# Reading a nanobody interface on a DUF7683 domain, one mutation at a time

The target is a DUF7683 domain-containing protein from Pseudomonadaceae, and the binder is a nanobody of 114 residues. Every structure described here was modelled, and every change in binding is a computed expectation, not a laboratory observation.

Target sequence: MNYVIEAFDKNTEALVFEIAIPDGNFESLKAIMGWSSIEESYYGYDLDRPKLSKLEALLGRDIFDPRYDFQLGCYD

Starting nanobody: QVQLVESGGGLVQAEGSLRLSCLVSGDVPELQNIGWYRQAPGKQREFVARIGYGDIIKYADSVRGRFTISKDNSKKTLYLQMGSLQPEDTAVYYCRLNYRGNYWGQGTQVTVSS

Predicted starting complex, target first:
Amino acid sequence: MNYVIEAFDKNTEALVFEIAIPDGNFESLKAIMGWSSIEESYYGYDLDRPKLSKLEALLGRDIFDPRYDFQLGCYD
Amino acid sequence: QVQLVESGGGLVQAEGSLRLSCLVSGDVPELQNIGWYRQAPGKQREFVARIGYGDIIKYADSVRGRFTISKDNSKKTLYLQMGSLQPEDTAVYYCRLNYRGNYWGQGTQVTVSS
């Protein structure tokens, strides 16, 4: 499974950019998202500020921008 | 394979009401992070309403108070109850599901006359 942070323009809902979560981070994602099982990870999720901040810490980079809504997506 | 089919669109007078349905078929255990988007002629597609993780509901500002999103997991159907419709609500309405990828329906036309 491939996990991706997706940034959408708040007004147009157009995808502006993506940030891939590197392989080997599933247990960290599970902890951040509060999942009980991998099956819960198959859905897309809106990312609130606390979750996005934890993802920033995981990736070692700033991501937040008030112009965008962020989602965590799951792809085969 | 996952498919989404919208229905319930049509022509309605201003201040009228419509209820849209989105039937989800395929191997989807629960309707989560599923919502409605719309596209008016000459405009980009825009967010309308979504039921997110934990059944947290979000509405676009332009529809808050007039539209109600709901779901029936046993029927695998998402609903959008649209009230106080205005000509500006005229658009093709799309259902979107985010589950191991992004899935969109074909859309249903809603036309609101003055």
């Amino acid at each position: 499974m491939n996990y991706v942070i997706e940034a959408f323009d708040k007004n147009t809902e157009a995808l502006v950019f993506e940030i891939a979560i590197p392989d080997g981070n599933f247990e960290s994602l599970k902890a951040i998202m509060g999942w009980s099982s991998i099956e819960e990870s198959y859905y897309g999720y809106d990312l609130d500020r606390p979750k996005l901040s934890k993802l920033e810490a995981l990736l070692g980079r700033d991501i937040f921008d008030p112009r965008y809504d962020f989602q965590l997506g799951c792809y085969d | 394979q996952v498919q989404l089919v919208e229905s319930g669109g049509g022509l309605v007078q201003a201040e009228g009401s419509l209820r849209l349905s989105c039937l989800v078929s395929g191997d989807v255990p629960e309707l989560q992070n599923i919502g409605w988007y719309r596209q008016a002629p000459g405009k980009q597609r825009e967010f309308v309403a979504r039921i997110g993780y934990g059944d947290i509901i979000k509405y676009a500002d332009s529809v808050r108070g007039r539209f109600t999103i709901s779901k029936d997991n046993s029927k695998k159907t998402l609903y959008l109850q649209m009230g106080s419709l205005q000509p500006e609500d005229t658009a093709v309405y799309y259902c979107r599901l985010n589950y191991r990828g992004n899935y969109w329906g074909q859309g249903t036309q809603v036309t609101v006359s003055s």

The starting design laid its three CDR loops over a surface rich in tyrosines and acidic residues. In CDR3, N98 packed on target G44 and shared a backbone-backbone H-bond with it, Y99 packed on target Y42 and Y43, R100 paired with target D76, and G101 made a backbone-backbone H-bond with target C74. In CDR1, Q32 packed on target Y43, the backbone of E30 H-bonded to the same tyrosine, and N33 sat against target G44. CDR2 contributed a salt bridge from R50 to target D46 and packing of Y53 on target Y45. Framework residues Y37, Q44 and F47 rested against target T12 and E13.

Each trial below was built on the current lead, meaning the best-ranked design up to that point.

## 1. N98H

Position 98 is in CDR3, where the binder's asparagine met target G44 through packing and a backbone-backbone H-bond. N98H on the target: probable improvement, by the model's prediction. H98 packed on target Y43, G44, G73 and Y75, and its side chain H-bonded to the backbone of C74. The likely reason is that an aromatic, polar ring could both stack against this surface and H-bond with it. N98H was carried forward.

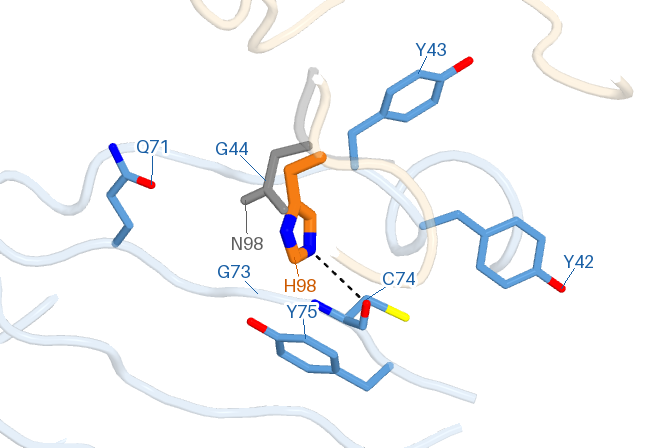
Close-up of N98H, with the old side chain in gray, the new one in orange and target residues including Y43, G44, G73, C74 and Y75 in blue. In every panel, a dashed line is a polar contact in that particular model; the discussion ignores those that don't recur across predictions.

## 2. N33Q + H98I

N33, in CDR1, packed on target G44. H98 held the contacts just described, spread across target Y43 to G44 and G73 to Y75. N33Q + H98I was predicted to be a loss for binding, and the current lead stayed in place. Q33 still packed on target G44, but I98 kept only G44, by packing and a backbone-backbone H-bond, and the H-bond from binder N102 to target Y75 disappeared. Isoleucine cannot make a side-chain H-bond, which probably contributed, though the two mutations were not separated.

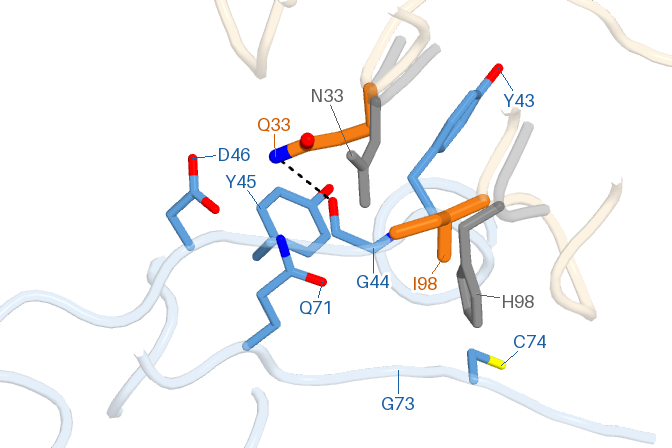
Close-up of N33Q + H98I, with target residues including Y43, G44, G73 and C74.

## 3. G101T

G101 sits late in CDR3, where its backbone paired with the backbone of target C74. After G101T, the affinity for the target was predicted to be lower, so glycine was kept. T101 had only marginal contact with target C74 and Y75, and the backbone pairing was gone. So were the packing of H98 on target G73 and the H-bond from N102 to Y75. The simplest inference is that a side chain at this position took up room that the close backbone approach needed.

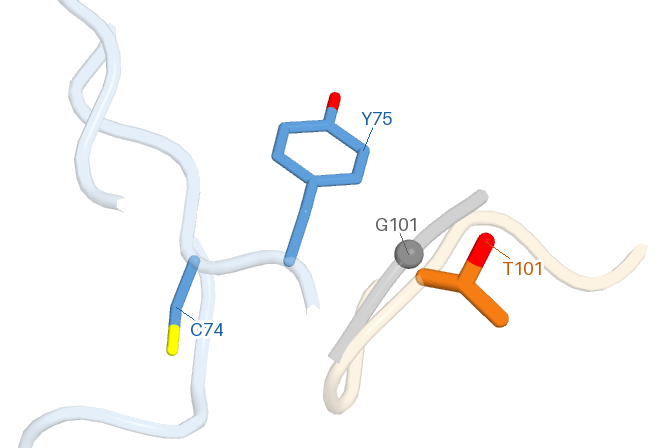
Close-up of G101T beside target C74 and Y75.

## 4. Y99V + R100E

These neighbors form the middle of CDR3. Y99 packed on target Y42 and Y43; R100 packed on target M1, Y42 and D76, formed a salt bridge with D76, and shared a backbone-backbone H-bond with Y42. Y99V + R100E on the target: probable impairment, and a large one in the prediction. The current lead was unchanged. The model gave no reliable placement for the variant, so its new contacts cannot be read. Placing a negative charge where arginine had faced target D76 would be expected to repel, and valine lacks tyrosine's aromatic ring; the trial does not divide the blame.

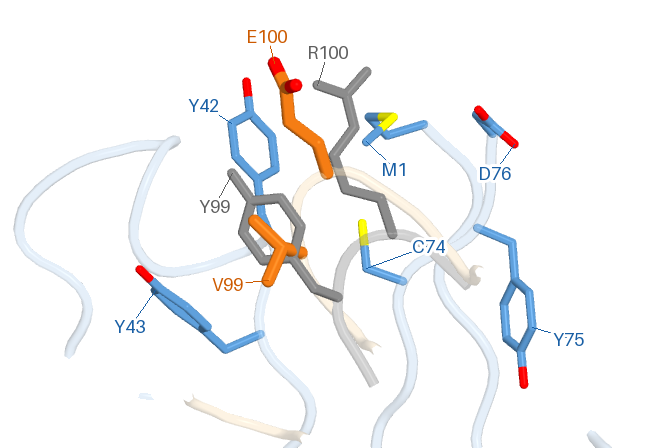
Close-up of Y99V + R100E, with target residues including M1, Y42, Y43 and D76.

## 5. Y53K

Y53 is in CDR2 and packed on target Y45. Y53K was predicted to be binding-neutral, and the current lead kept its tyrosine. K53 also packed on target Y45, while the salt bridge between binder K58 and target D69 was lost. Preserved packing at position 53 may explain why so different a side chain made so little difference.

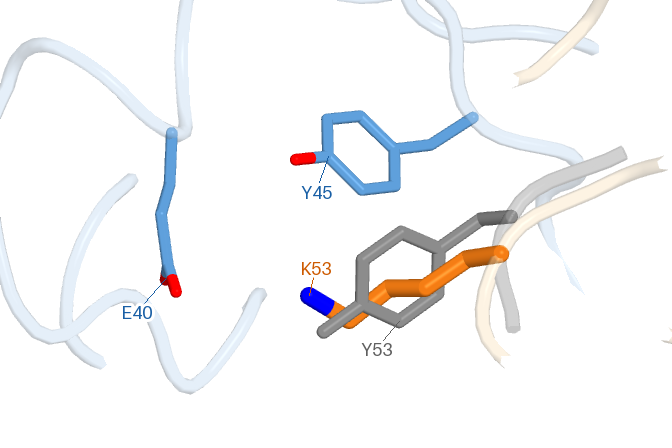
Close-up of Y53K, with target E40 and Y45.

## 6. H98N + G101W

Here H98, with its packing and its H-bond to the backbone of target C74, returned to the original asparagine, while G101, paired with the C74 backbone, became tryptophan. After H98N + G101W, the affinity for the target was predicted to be far lower, and neither mutation was kept. No dependable pose emerged. Because N98 was the starting residue, and N98H had brought only a plain gain, the size of this fall points mainly to W101. Its bulk probably did not fit where glycine had allowed close backbone contact.

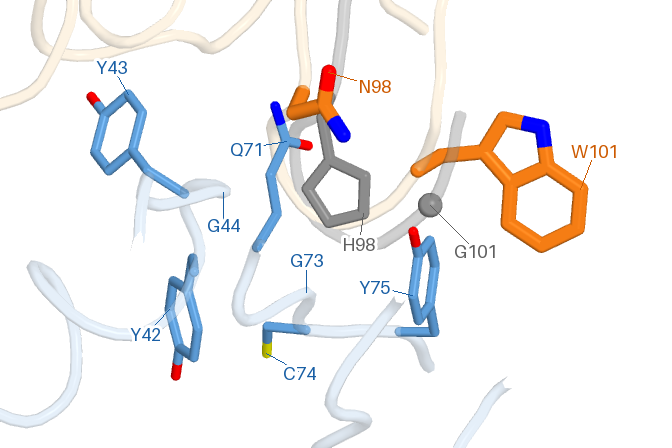
Close-up of H98N + G101W, with target residues including Y43, G44, G73, C74 and Y75.

## 7. R100W + N102R

R100 still held its salt bridge to target D76 and its backbone pairing with Y42, and N102, near the end of CDR3, H-bonded to target Y75. R100W + N102R on the target: probable impairment, according to the model, so both original residues stayed. Yet the new contacts looked plentiful. W100 packed on target M1, Y42, Y75 and D76, kept the backbone pairing and H-bonded to D76; R102 formed a salt bridge with target E6, packed on F8 and kept its H-bond to Y75. The contacts do not explain the loss.

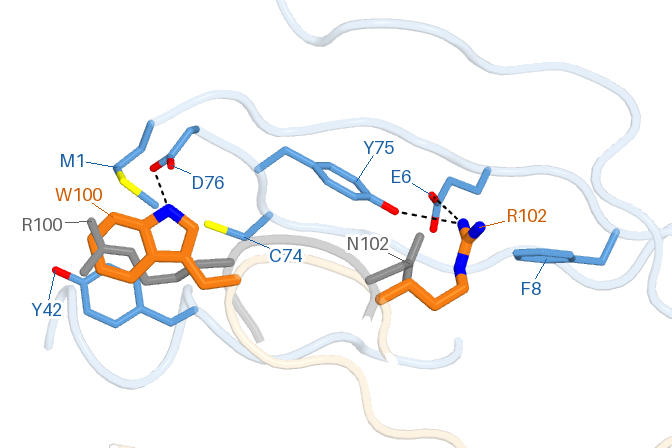
Close-up of R100W + N102R, with target residues including M1, E6, F8, Y42, Y75 and D76.

## 8. P29E + Y53K + Y99R

P29, in CDR1, made only slight contact with target Y43. Y53 packed on target Y45, and Y99 on target Y42 and Y43. P29E + Y53K + Y99R was predicted to be a loss for binding, leaving the current lead as it was. E29 gained backbone and side-chain H-bonds to target Y43, K53 still packed on Y45, and R99 packed on both tyrosines and H-bonded to Y43. Y53K alone had been neutral, so suspicion falls on the other two or on the combination. Replacing an aromatic ring with a charged chain at 99 is one plausible cost.

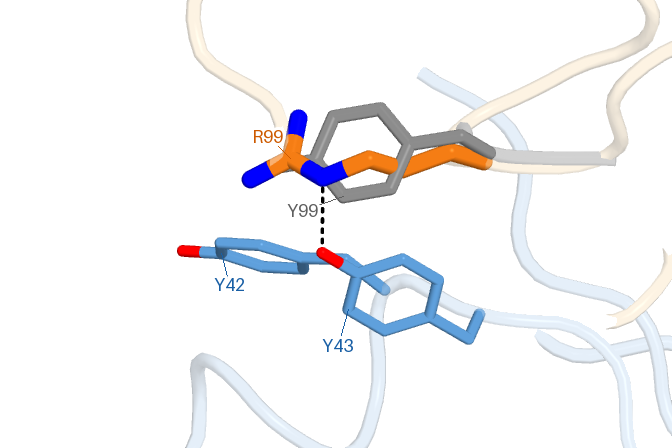
Close-up of Y99R, one of this trial's mutations, beside target Y42 and Y43.

## 9. Q32F + I56R + N102Y

Q32 in CDR1 packed on target Y43, I56 in CDR2 had no steady target contact, and N102 in CDR3 H-bonded to target Y75. After Q32F + I56R + N102Y, the affinity for the target was predicted to be higher, and all three mutations entered the current lead. F32 packed on target Y43, and Y102 packed on Y75 and H-bonded to E6. R56 still had no steady contact. Elsewhere, N33 gained an H-bond to target Q71 and K58 a salt bridge with E13. Added aromatic surface at 32 and 102 probably suited the target's tyrosines, but the gain belongs to the set.

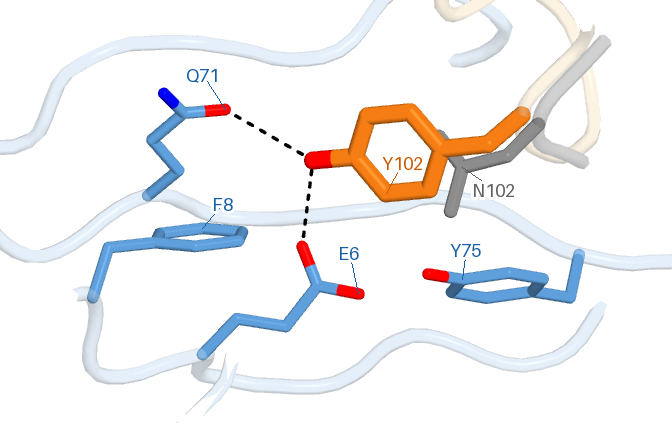
Close-up of N102Y, one of this trial's mutations, with target E6, F8, Q71 and Y75.

## 10. Y102D

Y102 now packed on target Y75 and H-bonded to target E6. Y102D on the target: probable impairment, again a prediction, and tyrosine was retained. D102 H-bonded to target Y75 but brought a negative charge close to E6. H-bonds from N33 to target Q71 and from Y37 to E13 were lost, as was the salt bridge from R50 to E13. With only one mutation made, repulsion between like charges and the missing aromatic ring are the likely causes.

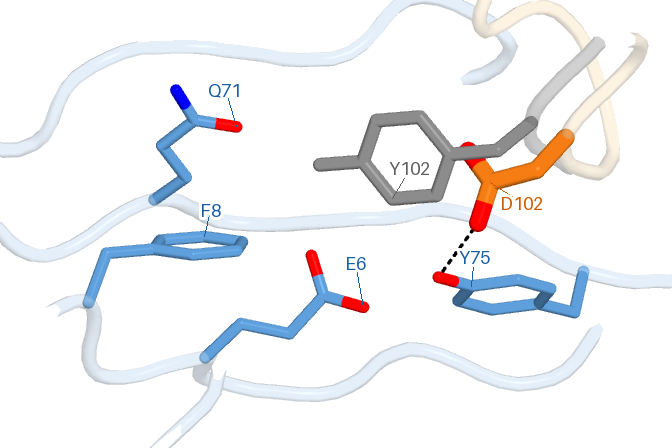
Close-up of Y102D, with target E6, F8, Q71 and Y75.

## 11. E30D + R100N

E30, in CDR1, packed on target Y43 and H-bonded to it through its backbone. R100 retained its salt bridge to target D76, its packing on M1, Y42 and D76, and its backbone pairing with Y42. E30D + R100N was predicted to be a gain for binding, and both mutations were carried forward. D30 kept the backbone H-bond. N100 kept the pairing with Y42 and the packing on M1 and Y42, and replaced the salt bridge with H-bonds to the side chain and backbone of D76. K58 gained packing on target E13, while Y37 and Y102 lost H-bonds to E13 and E6. A charge at position 100 was evidently not essential to the model, but the contacts do not show why the pair ranked higher.

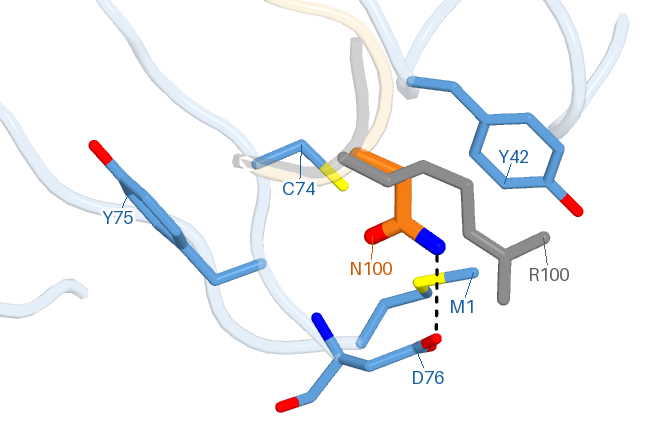
Close-up of R100N, one of this trial's mutations, with target residues including M1, Y42 and D76.

## 12. Y99L + K58R

K58, at the edge of CDR2, formed salt bridges with target E13 and D69, packed on E13 and H-bonded to the backbone of K10. Y99 packed on target Y42 and Y43. After Y99L + K58R, the affinity for the target was predicted to be far lower, and the current lead held. R58 kept the salt bridges and the H-bond but not the packing on E13, and L99 still packed on both tyrosines. Since the charge at 58 was conserved, the lost aromatic ring at 99 is the more likely culprit, though this trial cannot prove it.

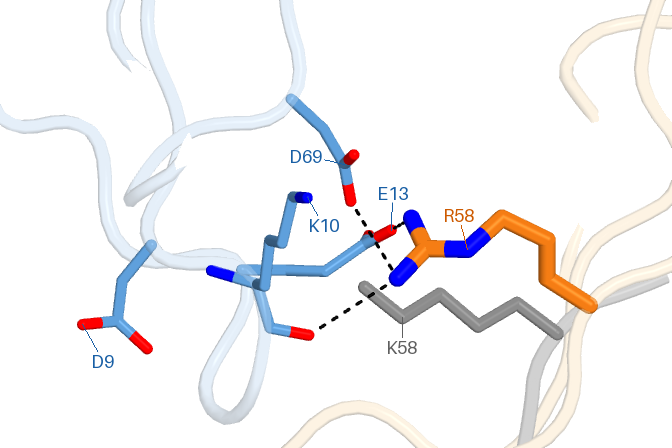
Close-up of K58R, one of this trial's mutations, with target D9, K10, E13 and D69.

## 13. R50H + Y99R

R50, in CDR2, formed salt bridges with target E13 and D46; Y99 packed on target Y42 and Y43. R50H + Y99R on the target: probable impairment, predicted to be severe, so neither was kept. The model could not place this variant with confidence. Histidine carries a full positive charge less readily than arginine, which would weaken its pull on two acidic residues, and Y99R had already appeared in a losing set. The shares remain unknown.

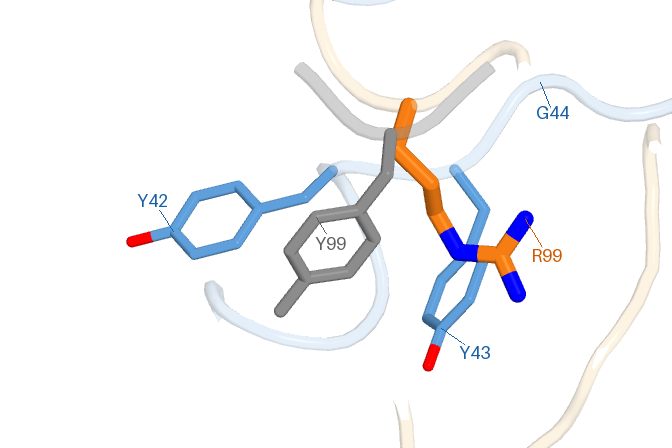
Close-up of Y99R, one of this trial's mutations, laid onto the earlier design's pose beside target Y42, Y43 and G44.

## 14. D30G

D30, in CDR1, met target Y43 through a backbone H-bond. D30G was predicted to be a heavy loss for binding, and aspartate stayed. G30 kept that very H-bond, and Y102 regained one to target E6. However, F32 lost its packing on target Y45, and K58 lost both its packing on E13 and its H-bond to the K10 backbone. Glycine is more flexible and has no side chain, so a less settled CDR1 is a possible reason; the direct contact at 30 does not account for the drop.

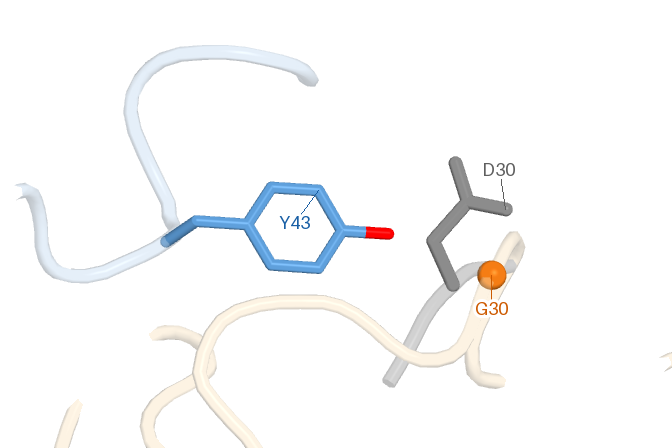
Close-up of D30G beside target Y43.

## 15. F32N + Y99K

Both positions faced the target's tyrosines: F32 packed on Y43 and Y45, Y99 on Y42 and Y43. After F32N + Y99K, the affinity for the target was predicted to be far lower, and both aromatics remained in the current lead. The variant had no trustworthy pose. Removing two aromatic rings from a tyrosine-rich surface is the probable reason, with no way to weigh one against the other.

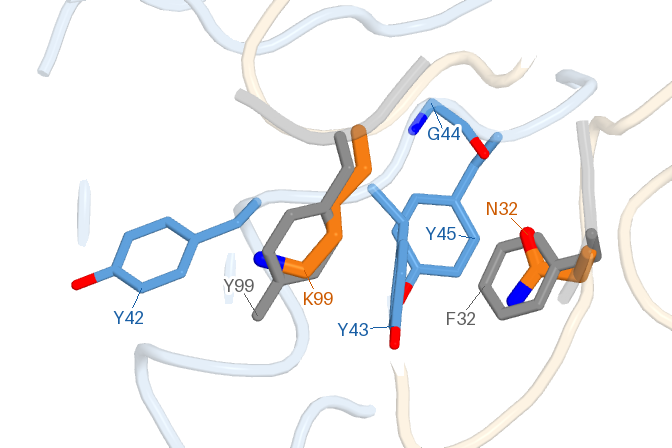
Close-up of F32N + Y99K, with target Y42, Y43, G44 and Y45.

## 16. D30S + H98Y

D30 contributed its backbone H-bond to target Y43, and H98 packed on target Y43, G44, G73 and Y75 while H-bonding to the backbone of C74. D30S + H98Y on the target: probable impairment, a large one by prediction, so the current lead was unchanged. S30 kept its backbone H-bond. Y98 kept the H-bond to C74 and most of the packing, but not that on Y75. Packing was also lost between N33 and target G44, N100 and M1, and Y102 and Y75. Tyrosine's greater size may have disturbed the neighboring contacts, but the loss of acidic D30 is confounded with it.

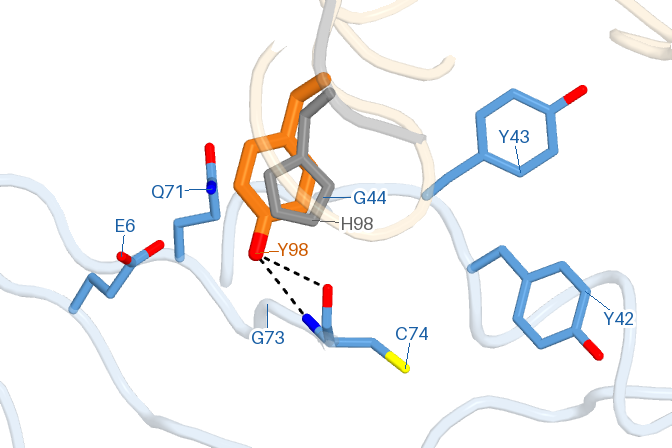
Close-up of H98Y, one of this trial's mutations, with target residues including Y43, G44, G73 and C74.

## 17. Y53N + N100Q

Y53 packed on target Y45. N100 packed on target M1 and Y42, paired with the Y42 backbone, and H-bonded to the side chain and backbone of D76. Y53N + N100Q was predicted to be a gain for binding, and both mutations were adopted. N53 still packed on target Y45 and added a side-chain H-bond to the backbone of D46. Q100 kept its packing and backbone pairing but gave up the H-bonds to D76. The new polar contact at 53 is a reasonable explanation, although the mutations were not tested apart.

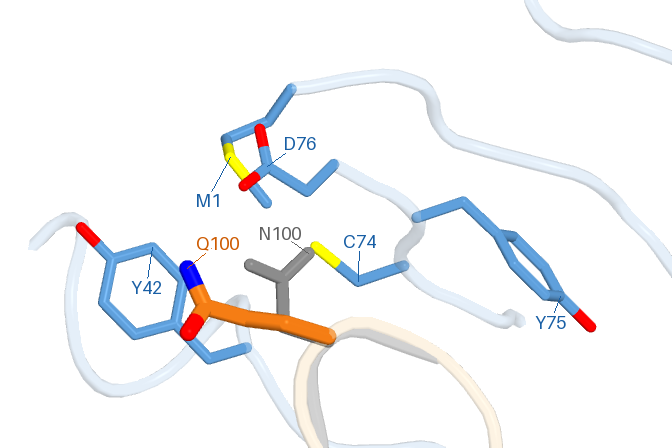
Close-up of N100Q, one of this trial's mutations, with target residues including M1, Y42 and D76.

## The final design

The last lead was the best design overall, predicted to bind far better than the start. It carried E30D, Q32F, Y53N, I56R, N98H, R100Q and N102Y.

Final nanobody: QVQLVESGGGLVQAEGSLRLSCLVSGDVPDLFNIGWYRQAPGKQREFVARIGNGDRIKYADSVRGRFTISKDNSKKTLYLQMGSLQPEDTAVYYCRLHYQGYYWGQGTQVTVSS

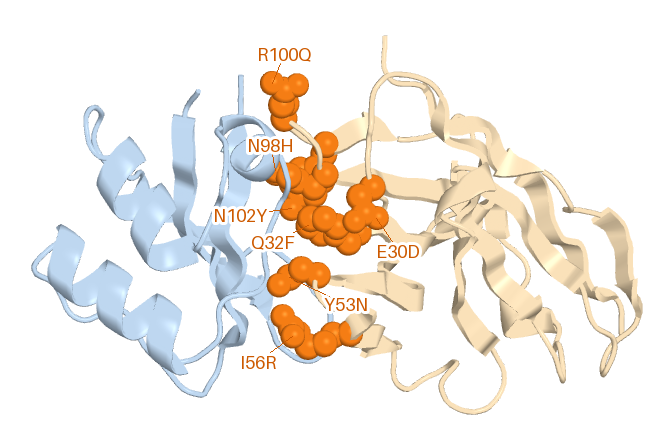
The whole final complex, with the target in pale blue, the binder in pale orange and the side chains that differ from the start as orange spheres.

## What this target wants from a binder

The predictions favor a CDR3 that lies close to target Y42 to G44 and G73 to Y75. Position 101 should stay glycine: threonine ranked worse alone, and tryptophan came with a much larger fall. Position 98 favors histidine, which ranked above asparagine in a direct comparison; isoleucine and tyrosine appeared only in losing pairs. Position 99 favors tyrosine against target Y42 and Y43. Valine, leucine, lysine and arginine all lost there, though always alongside other mutations.

Position 102 favors an aromatic side chain that can also H-bond, and a negative charge near target E6 is best avoided. Position 100 is less clear: asparagine and then glutamine arrived in winning pairs, so a salt bridge to target D76 seems dispensable, while glutamate there is a poor prospect beside that acid.

In CDR1, phenylalanine at 32 suits target Y43 and Y45, and an acidic residue at 30 is the safer choice, since glycine alone was costly. In CDR2, positive charges at 50 and 58 answer target E13, D46 and D69, although their replacements were tested only in combination. Position 53 is tolerant, with asparagine the most promising choice. Overall, the predictions favor aromatic rings over the tyrosines, positive charge facing the acids, and no bulk where the two backbones meet.